The target is a bacterial carrier domain-containing protein: MNLYDEIAAILQDILDIEGRDITPESYLIRELGAESIDLIELAVALNGRFGVEINDDDIFLKTLRMDMKEAHQQGVEAATFLAVRFPYLGRERLRGIVADIPGGPTLKVRDIVAYLNWQIEKNRGA

The starting binder is an antibody Fv, numbered sequentially along each chain: VH: EVQLVESGGGLVQPGGSLRLSCAASGFTISSKLMSWVRQAPGKGLEWVANIFGRKSRTYYLDSLKGRFTISRDNAKNSLYLQMNSLRAEDTAVYYCARIPFSPSDEGQPWGQGTLVTVSS VL: DIQMTQSPSSLSASVGDRVTITCRASQGIFSRLAWYQQKPGKAPKLLLYAASNLQSGVPSRFSGSGSGTDFTLTISSLQPEDFATYYCQQQRNLLFTFGQGTKVEIK

Structure prediction before any mutation:
């Protein structure tokens, strides 16, 4: 089972939606209905399953709105500023996040997968 | 006003059972992480169990698994701790508490505690 | 299980003293650490959350620092009402373990 499949299974279990189709493009909050307590349960489950440290602020994009304000105040293009904060996300995804903010919470399943891949590779290199 | 009130403590013989209750007012327990924490006389705080999440998932101190069961009744806004096969070392004041998960959670109410004494 | 070790187990200090209490986690907990004060016969009271954030209503002489595995609670100028036992609690995982406590006695 690949990393995406394992994460999707954990999400389905936490959110009580087993058997429902999830895709990498599914929004955790906007579409799957995750609340703050579900996200904390996810972080604990991912830490336990994969043995890597999970930073909630990083994996769940918790500082996004503050980072956007900081980028604006410094006159830096938003996706460029965010790339420093979220190095595991590609520039195209970050531009998509910036454009998507007016629609509400932007967190997608693919973002969780990207963070976890990055953390797993860091642990192997340590 | 946010309050937690424990009840159901008392004297029980070793091997016996006891059910503690915690009535919550001023907030809805179904949206919160709820805990039981105990303190033996003259000793420090010891976490016992947590319950939270959509499936009311439960987490226990390893040494208490199988003997203690945390549960909640969302309709009654109440938290419970079923304690079975009680031992002398389970003698403690038992507190219920709401644990905040985010900076927007204000306060961390604790109940006044209820004493459980396990003695022959 | 994340074990939390507090140091010292007890201390005596005079009013006005700067007091420091340390807490060490057996593995990294980021900044997911709370500090509690407990006076005899009372339920614990939250002082700080997320290692360094002062709970509303707590005097500014209390401060916290640290991340990862090593954390410190500081009382900048000890007051008579600060006689109590202090506990750290890790909140990273759902097995919210406490340190063993530090009793602060006023000389």
């Amino acid at each position: 089972m690949n990393l995406y499949d394992e994460i999707a299974a954990i999400l389905q279990d936490i959110l009580d939606i087993e058997g429902r189709d999830i895709t990498p493009e599914s929004y955790l909050i906007r579409e799957l209905g995750a609340e703050s307590i579900d996200l904390i349960e996810l972080a604990v489950a991912l830490n336990g399953r994969f043995g890597v440290e999970i930073n909630d602020d990083d994996i769940f994009l918790k500082t996004l709105r503050m980072d956007m304000k900081e980028a604006h105040q410094q006159g830096v293009e938003a996706a460029t500023f965010l790339a420093v904060r979220f190095p595991y996300l590609g520039r195209e995804r970050l531009r998509g996040i910036v454009a998507d903010i007016p629609g509400g919470p932007t967190l997608k399943v693919r973002d969780i997968v990207a963070y976890l891949n990055w953390q797993i590779e860091k642990n192997r290199g340590a | 006003e946010v309050q937690l009130v424990e009840s159901g403590g008392g004297l029980v013989q070793p091997g016996g059972s006891l059910r503690l209750s915690c009535a919550a007012s001023g907030f809805t327990i179904s949206s919160k992480l709820m805990s039981w924490v105990r303190q033996a006389p003259g000793k420090g705080l010891e976490w016992v169990a947590n319950i939270f999440g959509r499936k009311s998932r439960t987490y226990y101190l390893d040494s208490l698994k199988g003997r203690f069961t945390i549960s909640r009744d969302n309709a009654k806004n109440s938290l419970y701790l079923q304690m079975n096969s009680l031992r002398a070392e389970d003698t403690a004041v038992y507190y219920c508490a709401r644990i905040p998960f985010s900076p927007s959670d204000e306060g961390q109410p604790w109940g006044q505690g209820t004493l459980v004494t396990v003695s022959s | 299980d994340i074990q939390m070790t507090q140091s010292p187990s007890s201390l005596s200090a005079s009013v006005g003293d700067r007091v420091t209490i340390t807490c060490r986690a057996s593995q990294g907990i980021f900044s997911r650490l709370a500090w509690y004060q407990q006076k005899p016969g009372k339920a614990p009271k939250l002082l700080l959350y997320a290692a360094s954030n002062l709970q509303s209503g707590v005097p500014s002489r209390f401060s916290g620092s640290g991340s990862g595995t090593d954390f410190t609670l500081t009382i900048s100028s000890l007051q008579p009402e600060d006689f109590a036992t202090y506990y750290c609690q890790q909140q990273r995982n759902l097995l919210f373990t406490f340190g063993q406590g530090t009793k602060v006695e006023i000389k």

Every statement about binding here rests on predicted structures, so both the contacts and the outcomes are computed, not measured.

What does the substitution heavy R57P do to the starting design? Predicted binding is weaker. In the parent, this CDR-H2 arginine forms salt bridges with the target's D13 and E41 and a hydrogen bond to the backbone of D13. Proline has neither the charge nor the hydrogen-bond donors to do the same, and it restricts the loop's backbone. The variant cannot be placed reliably on the target, so these losses are an inferred explanation. The starting design remains the parent.

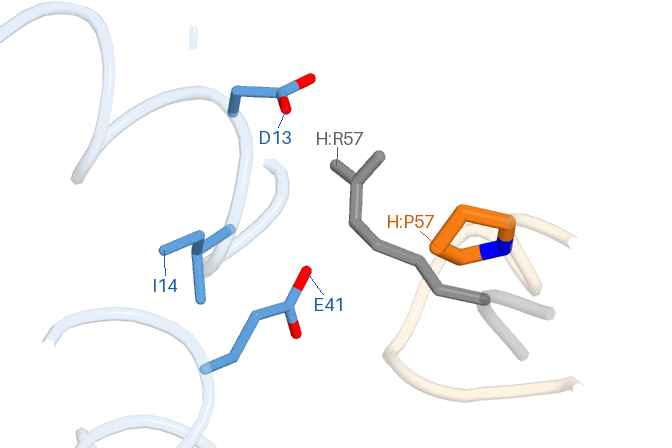
Heavy R57P is shown near target D13, I14 and E41, with the old side chain in gray, the new one in orange and the target's residues in blue. These views use one predicted model apiece and draw its polar contacts as dashes; the text counts only contacts that most of the models share.

How does heavy R54Y compare with the parent? It is predicted to bind more weakly. Heavy R54, also in CDR-H2, lies against the target's L15, donates a hydrogen bond to the backbone of G33 and pairs with the charge of D38. Tyrosine could offer a packing surface, but it cannot form a salt bridge, and its rigid ring may not reach the same backbone. No dependable pose emerges to check this, and the arginine stays.

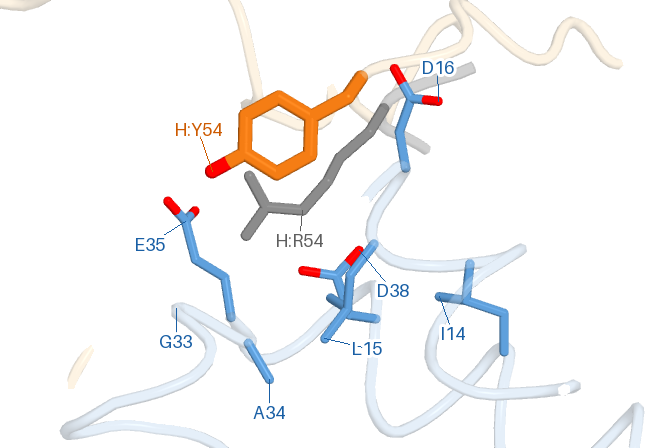
Heavy R54Y is shown with target residues including L15, G33 and D38.

What happens with heavy G53H + heavy R54M + light F30M? The modelled interface deteriorates. Heavy G53 only grazes the target's I37 and E41, and histidine adds bulk there. Methionine at heavy 54 keeps a long side chain but gives up the charge that paired with target D38. Light F30, in CDR-L1, loses the ring that rested on the target's E53, I54 and N55. The variant's placement is uncertain and the blame cannot be divided, so all three are dropped.

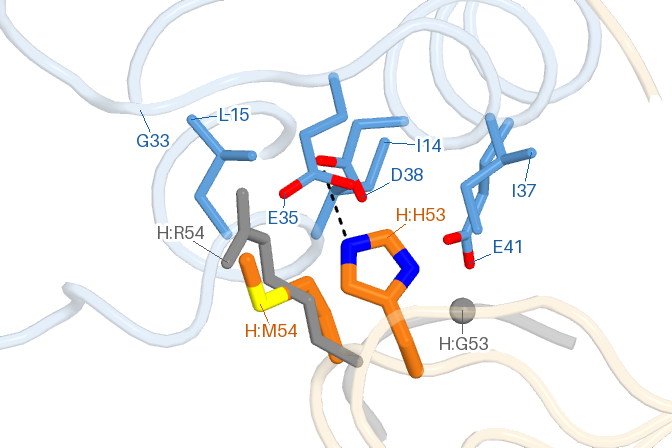
Heavy R54M and heavy G53H are shown with target residues including L15, I37, D38 and E41.

What is the effect of heavy L33D? Predicted binding is much weaker. The parent's leucine, in CDR-H1, makes only faint contact with the target's I37, and the variant has no trustworthy pose. Aspartate would put a negative charge beside a hydrophobic side chain on an already acidic surface, which plausibly costs far more than the small contact it replaces. The leucine is kept.

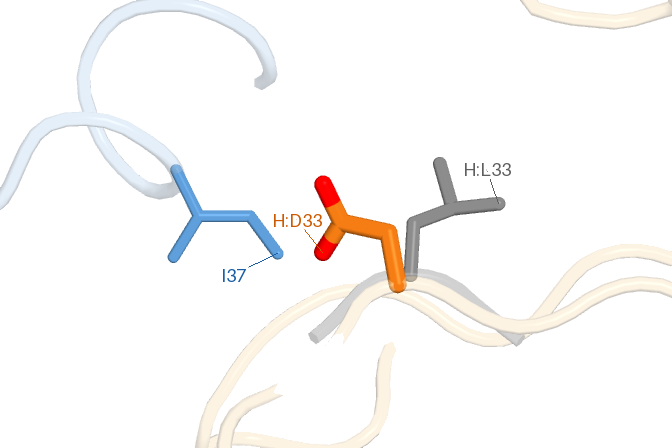
Heavy L33D is shown beside target I37, with the variant laid onto the earlier design's pose.

How does heavy G53R + light N93Q + light L94I fare? The modelled interaction gets weaker. In the parent's CDR-L3, L94 packs against the target's V44 and N93 just brushes it. Both light substitutions are chemically mild, although isoleucine branches closer to the backbone than leucine. Arginine at heavy 53 might seem to suit the nearby target E41, but it needs far more room than glycine. Crowding is a possible cause, though neither a reliable structure nor a separate test establishes it here. The parent is unchanged.

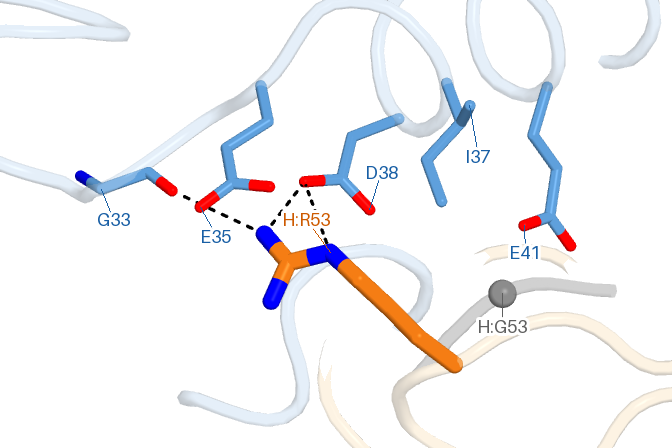
Heavy G53R is shown with target residues including I37, D38 and E41.

What comes of heavy L33V + heavy F101Y + light R92E? Predicted binding is about the same. Valine at heavy 33 keeps the faint contact with target I37. In CDR-H3, heavy F101 packs against the target's I37 and I40, whereas tyrosine holds only I40. Light R92 skims the target's V44, N47, E53 and I54, and glutamate skims just I54. Meanwhile, heavy R57 gains packing against target E41, and light R32 against target D56. Small gains and losses may cancel, and the set is not carried forward.

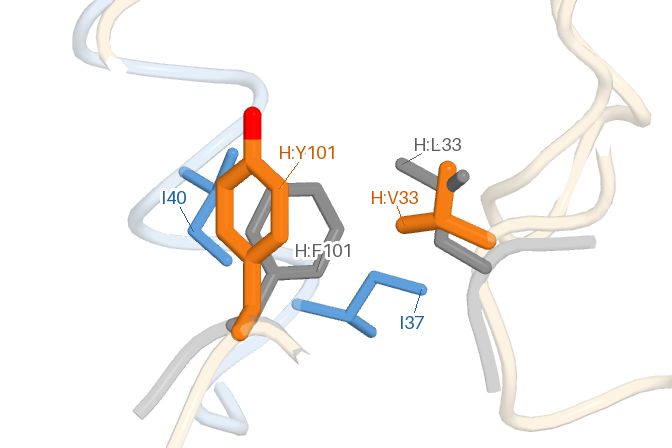
Heavy F101Y and heavy L33V are shown with target I37 and I40.

What does heavy F52I + heavy R54V + light G28Y do? This variant is predicted to bind far more weakly, and how it would sit on the target is unresolved. Heavy F52, in CDR-H2, packs against the target's I37 and E41 in the parent, while light G28, in CDR-L1, has no lasting contact. Valine at heavy 54 is too short and nonpolar to reproduce the arginine's bonds to target G33 and D38. That makes it a natural suspect, since every replacement of this arginine has accompanied a loss, but the other substitutions may contribute. None is kept.

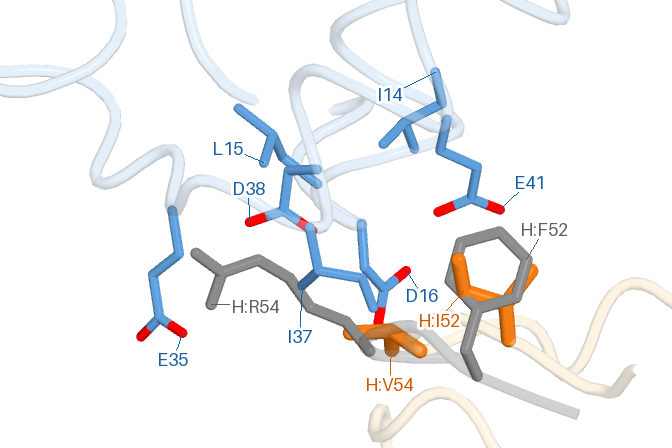
Heavy R54V and heavy F52I are shown with target residues including L15, I37, D38 and E41.

What about heavy F52I + heavy P103S + light R92Y? Predicted binding is stronger, and this variant becomes the parent. Isoleucine at heavy 52 packs against the target's I37 and E41 just as phenylalanine did, so an aromatic ring is not required, and F52I is unlikely to explain the previous trial's loss by itself. Heavy 103, in CDR-H3, has no steady contact as either proline or serine. Light Y92 only brushes target N47. These contacts do not account for the gain, and no single substitution can be credited.

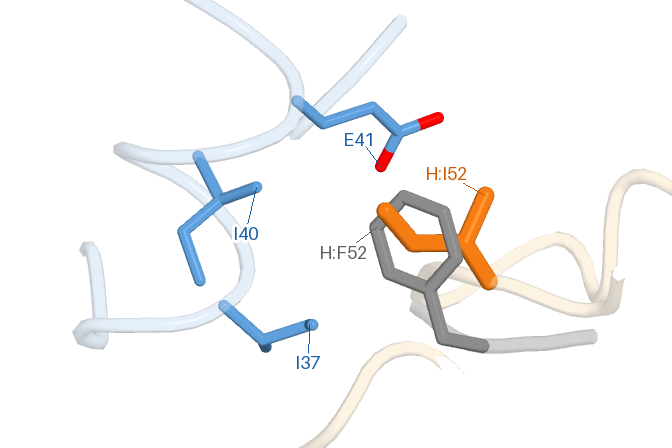
Heavy F52I is shown with target I37, I40 and E41.

How does the new parent respond to heavy F101L? The modelled interface improves. In this parent, the phenylalanine packs against target I40 alone, and leucine does the same, so no new partner explains the result. A smaller aliphatic side chain may simply settle more easily against the target's helix than a flat ring does. The leucine is carried forward.

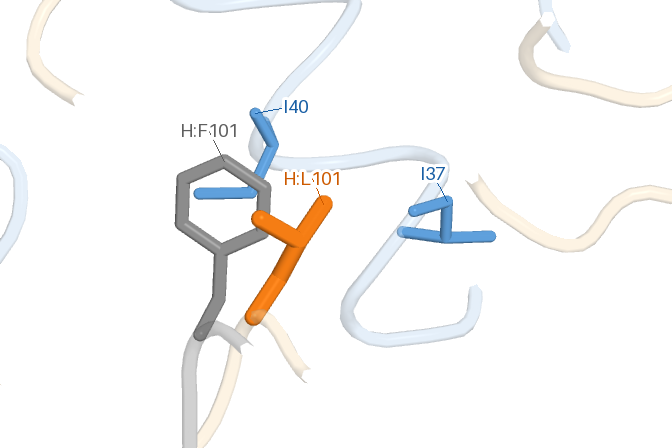
Heavy F101L is shown with target I37 and I40, with the old binder laid onto the new pose.

What does heavy D105E change? The modelled interaction is essentially unchanged. Neither aspartate nor glutamate at this CDR-H3 position makes steady contact with the target. Keeping the charge while lengthening the side chain by one carbon apparently matters little here, and the parent retains its aspartate.

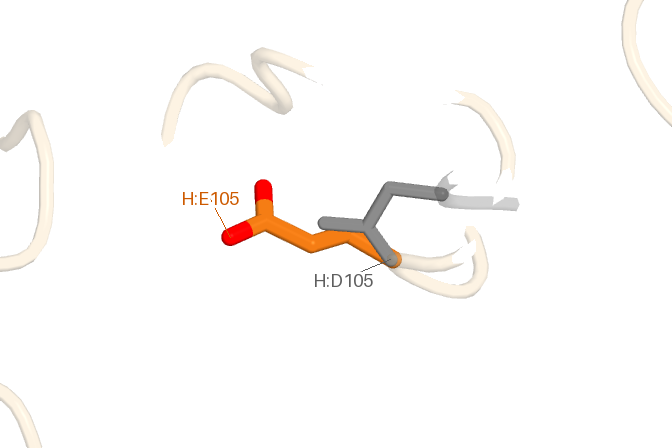
Heavy D105E is shown with no target residue close enough to be drawn.

What follows from heavy K32Y? It is predicted to bind about as tightly as the parent. The lysine, in CDR-H1, has no consistent partner on the target, and tyrosine reaches only the edge of target I37. So slight a touch probably buries little surface, and the lost positive charge had no stable salt bridge to give up. The substitution is not adopted.

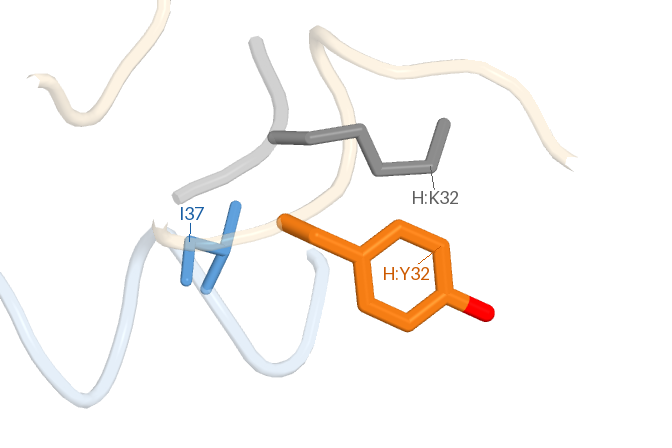
Heavy K32Y is shown near target I37.

How does light F30Y perform? Predicted binding holds level. Tyrosine preserves the ring's packing against the target's loop residues E53, I54 and N55, and its hydroxyl adds a hydrogen bond to E53. Both groups could otherwise bond with water, which may be why the added bond brings no clear benefit. The parent keeps phenylalanine.

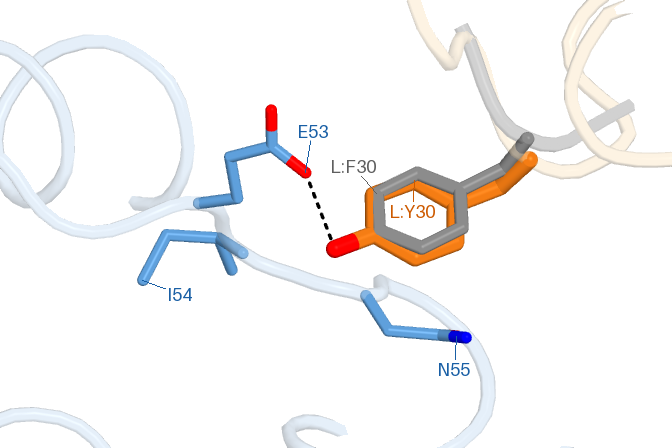
Light F30Y is shown with target E53, I54 and N55.

What is the result of heavy L101V? The variant is predicted to bind more tightly and becomes the parent. Leucine packs against target I40, while valine packs against both I37 and I40, which lie about a turn apart on the same helix. The starting phenylalanine also reached both, so the likely advantage is fit: a compact, branched side chain may let CDR-H3 nestle closer to this hydrophobic patch.

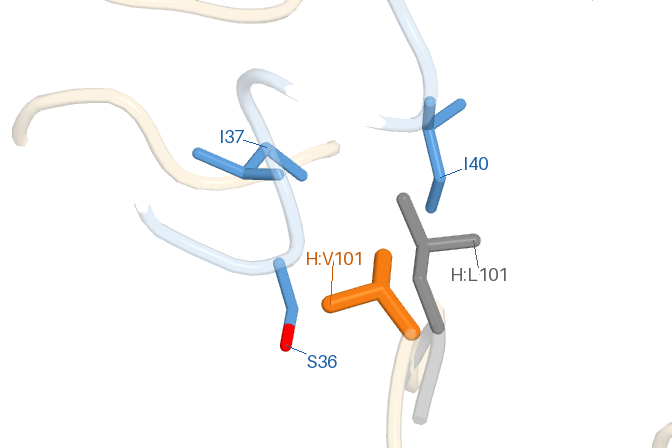
Heavy L101V is shown with target S36, I37 and I40.

What does heavy G53V do to this parent? The modelled interface deteriorates sharply. Glycine lightly touches target E41, whereas valine has no steady target contact. Elsewhere, heavy L33 gains packing against target I37 and heavy S102 forms a hydrogen bond to target S36, but light L94 loses its packing against target V44. These shifts suggest that valine alters the loop's shape or the way the binder sits. Glycine allows backbone angles that other residues disfavor, which could also bear on the earlier histidine and arginine variants. The glycine stays.

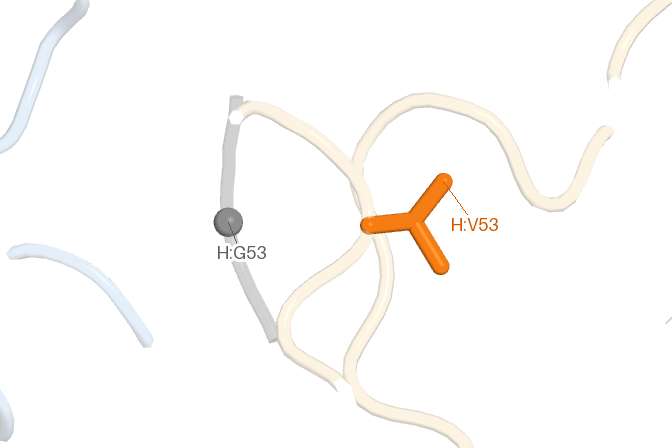
Heavy G53V is shown with the old binder laid onto the new pose and no target residue close enough to be drawn.

The best design overall carries heavy F52I + heavy F101V + heavy P103S + light R92Y. Its predicted binding is much stronger than the starting design's, and its interface is modelled with confidence.

Its sequence is: VH: EVQLVESGGGLVQPGGSLRLSCAASGFTISSKLMSWVRQAPGKGLEWVANIIGRKSRTYYLDSLKGRFTISRDNAKNSLYLQMNSLRAEDTAVYYCARIPVSSSDEGQPWGQGTLVTVSS VL: DIQMTQSPSSLSASVGDRVTITCRASQGIFSRLAWYQQKPGKAPKLLLYAASNLQSGVPSRFSGSGSGTDFTLTISSLQPEDFATYYCQQQYNLLFTFGQGTKVEIK

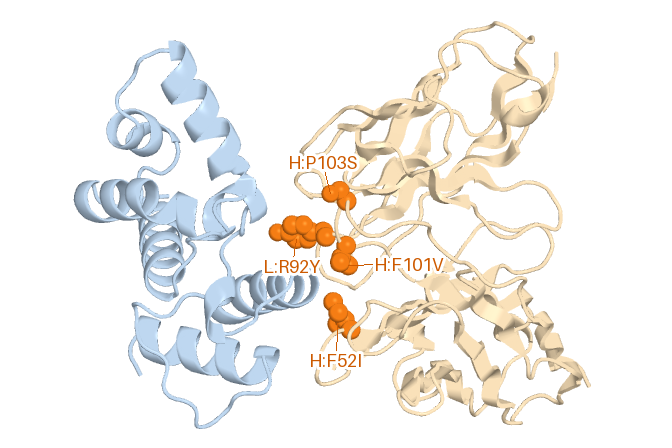
The whole final complex is shown with the target in pale blue, the binder in pale orange and the side chains that differ from the start as orange spheres.

Against this target, the predictions favor positive charges on the acidic surface and compact hydrophobic side chains on the neighboring helix. In CDR-H2, heavy R54 pairs with target D38, heavy R57 with target D13 and E41, and heavy K55, which was never varied, with target D13 and E18. Heavy 101 does best as valine against target I37 and I40, and isoleucine serves at heavy 52 against target I37 and E41. On the light chain, L94 covers target I40 and V44, either phenylalanine or tyrosine at position 30 rests on the target's E53 to N55 loop, and R32 pairs with target D56 while bonding to the backbone of target I54.

The predictions argue against replacing heavy R54 or R57, adding a side chain at heavy G53, or placing a negative charge at heavy 33 beside target I37. They show little to gain from an extra hydrogen bond at light 30 or from the changes tried at heavy 32 and 105.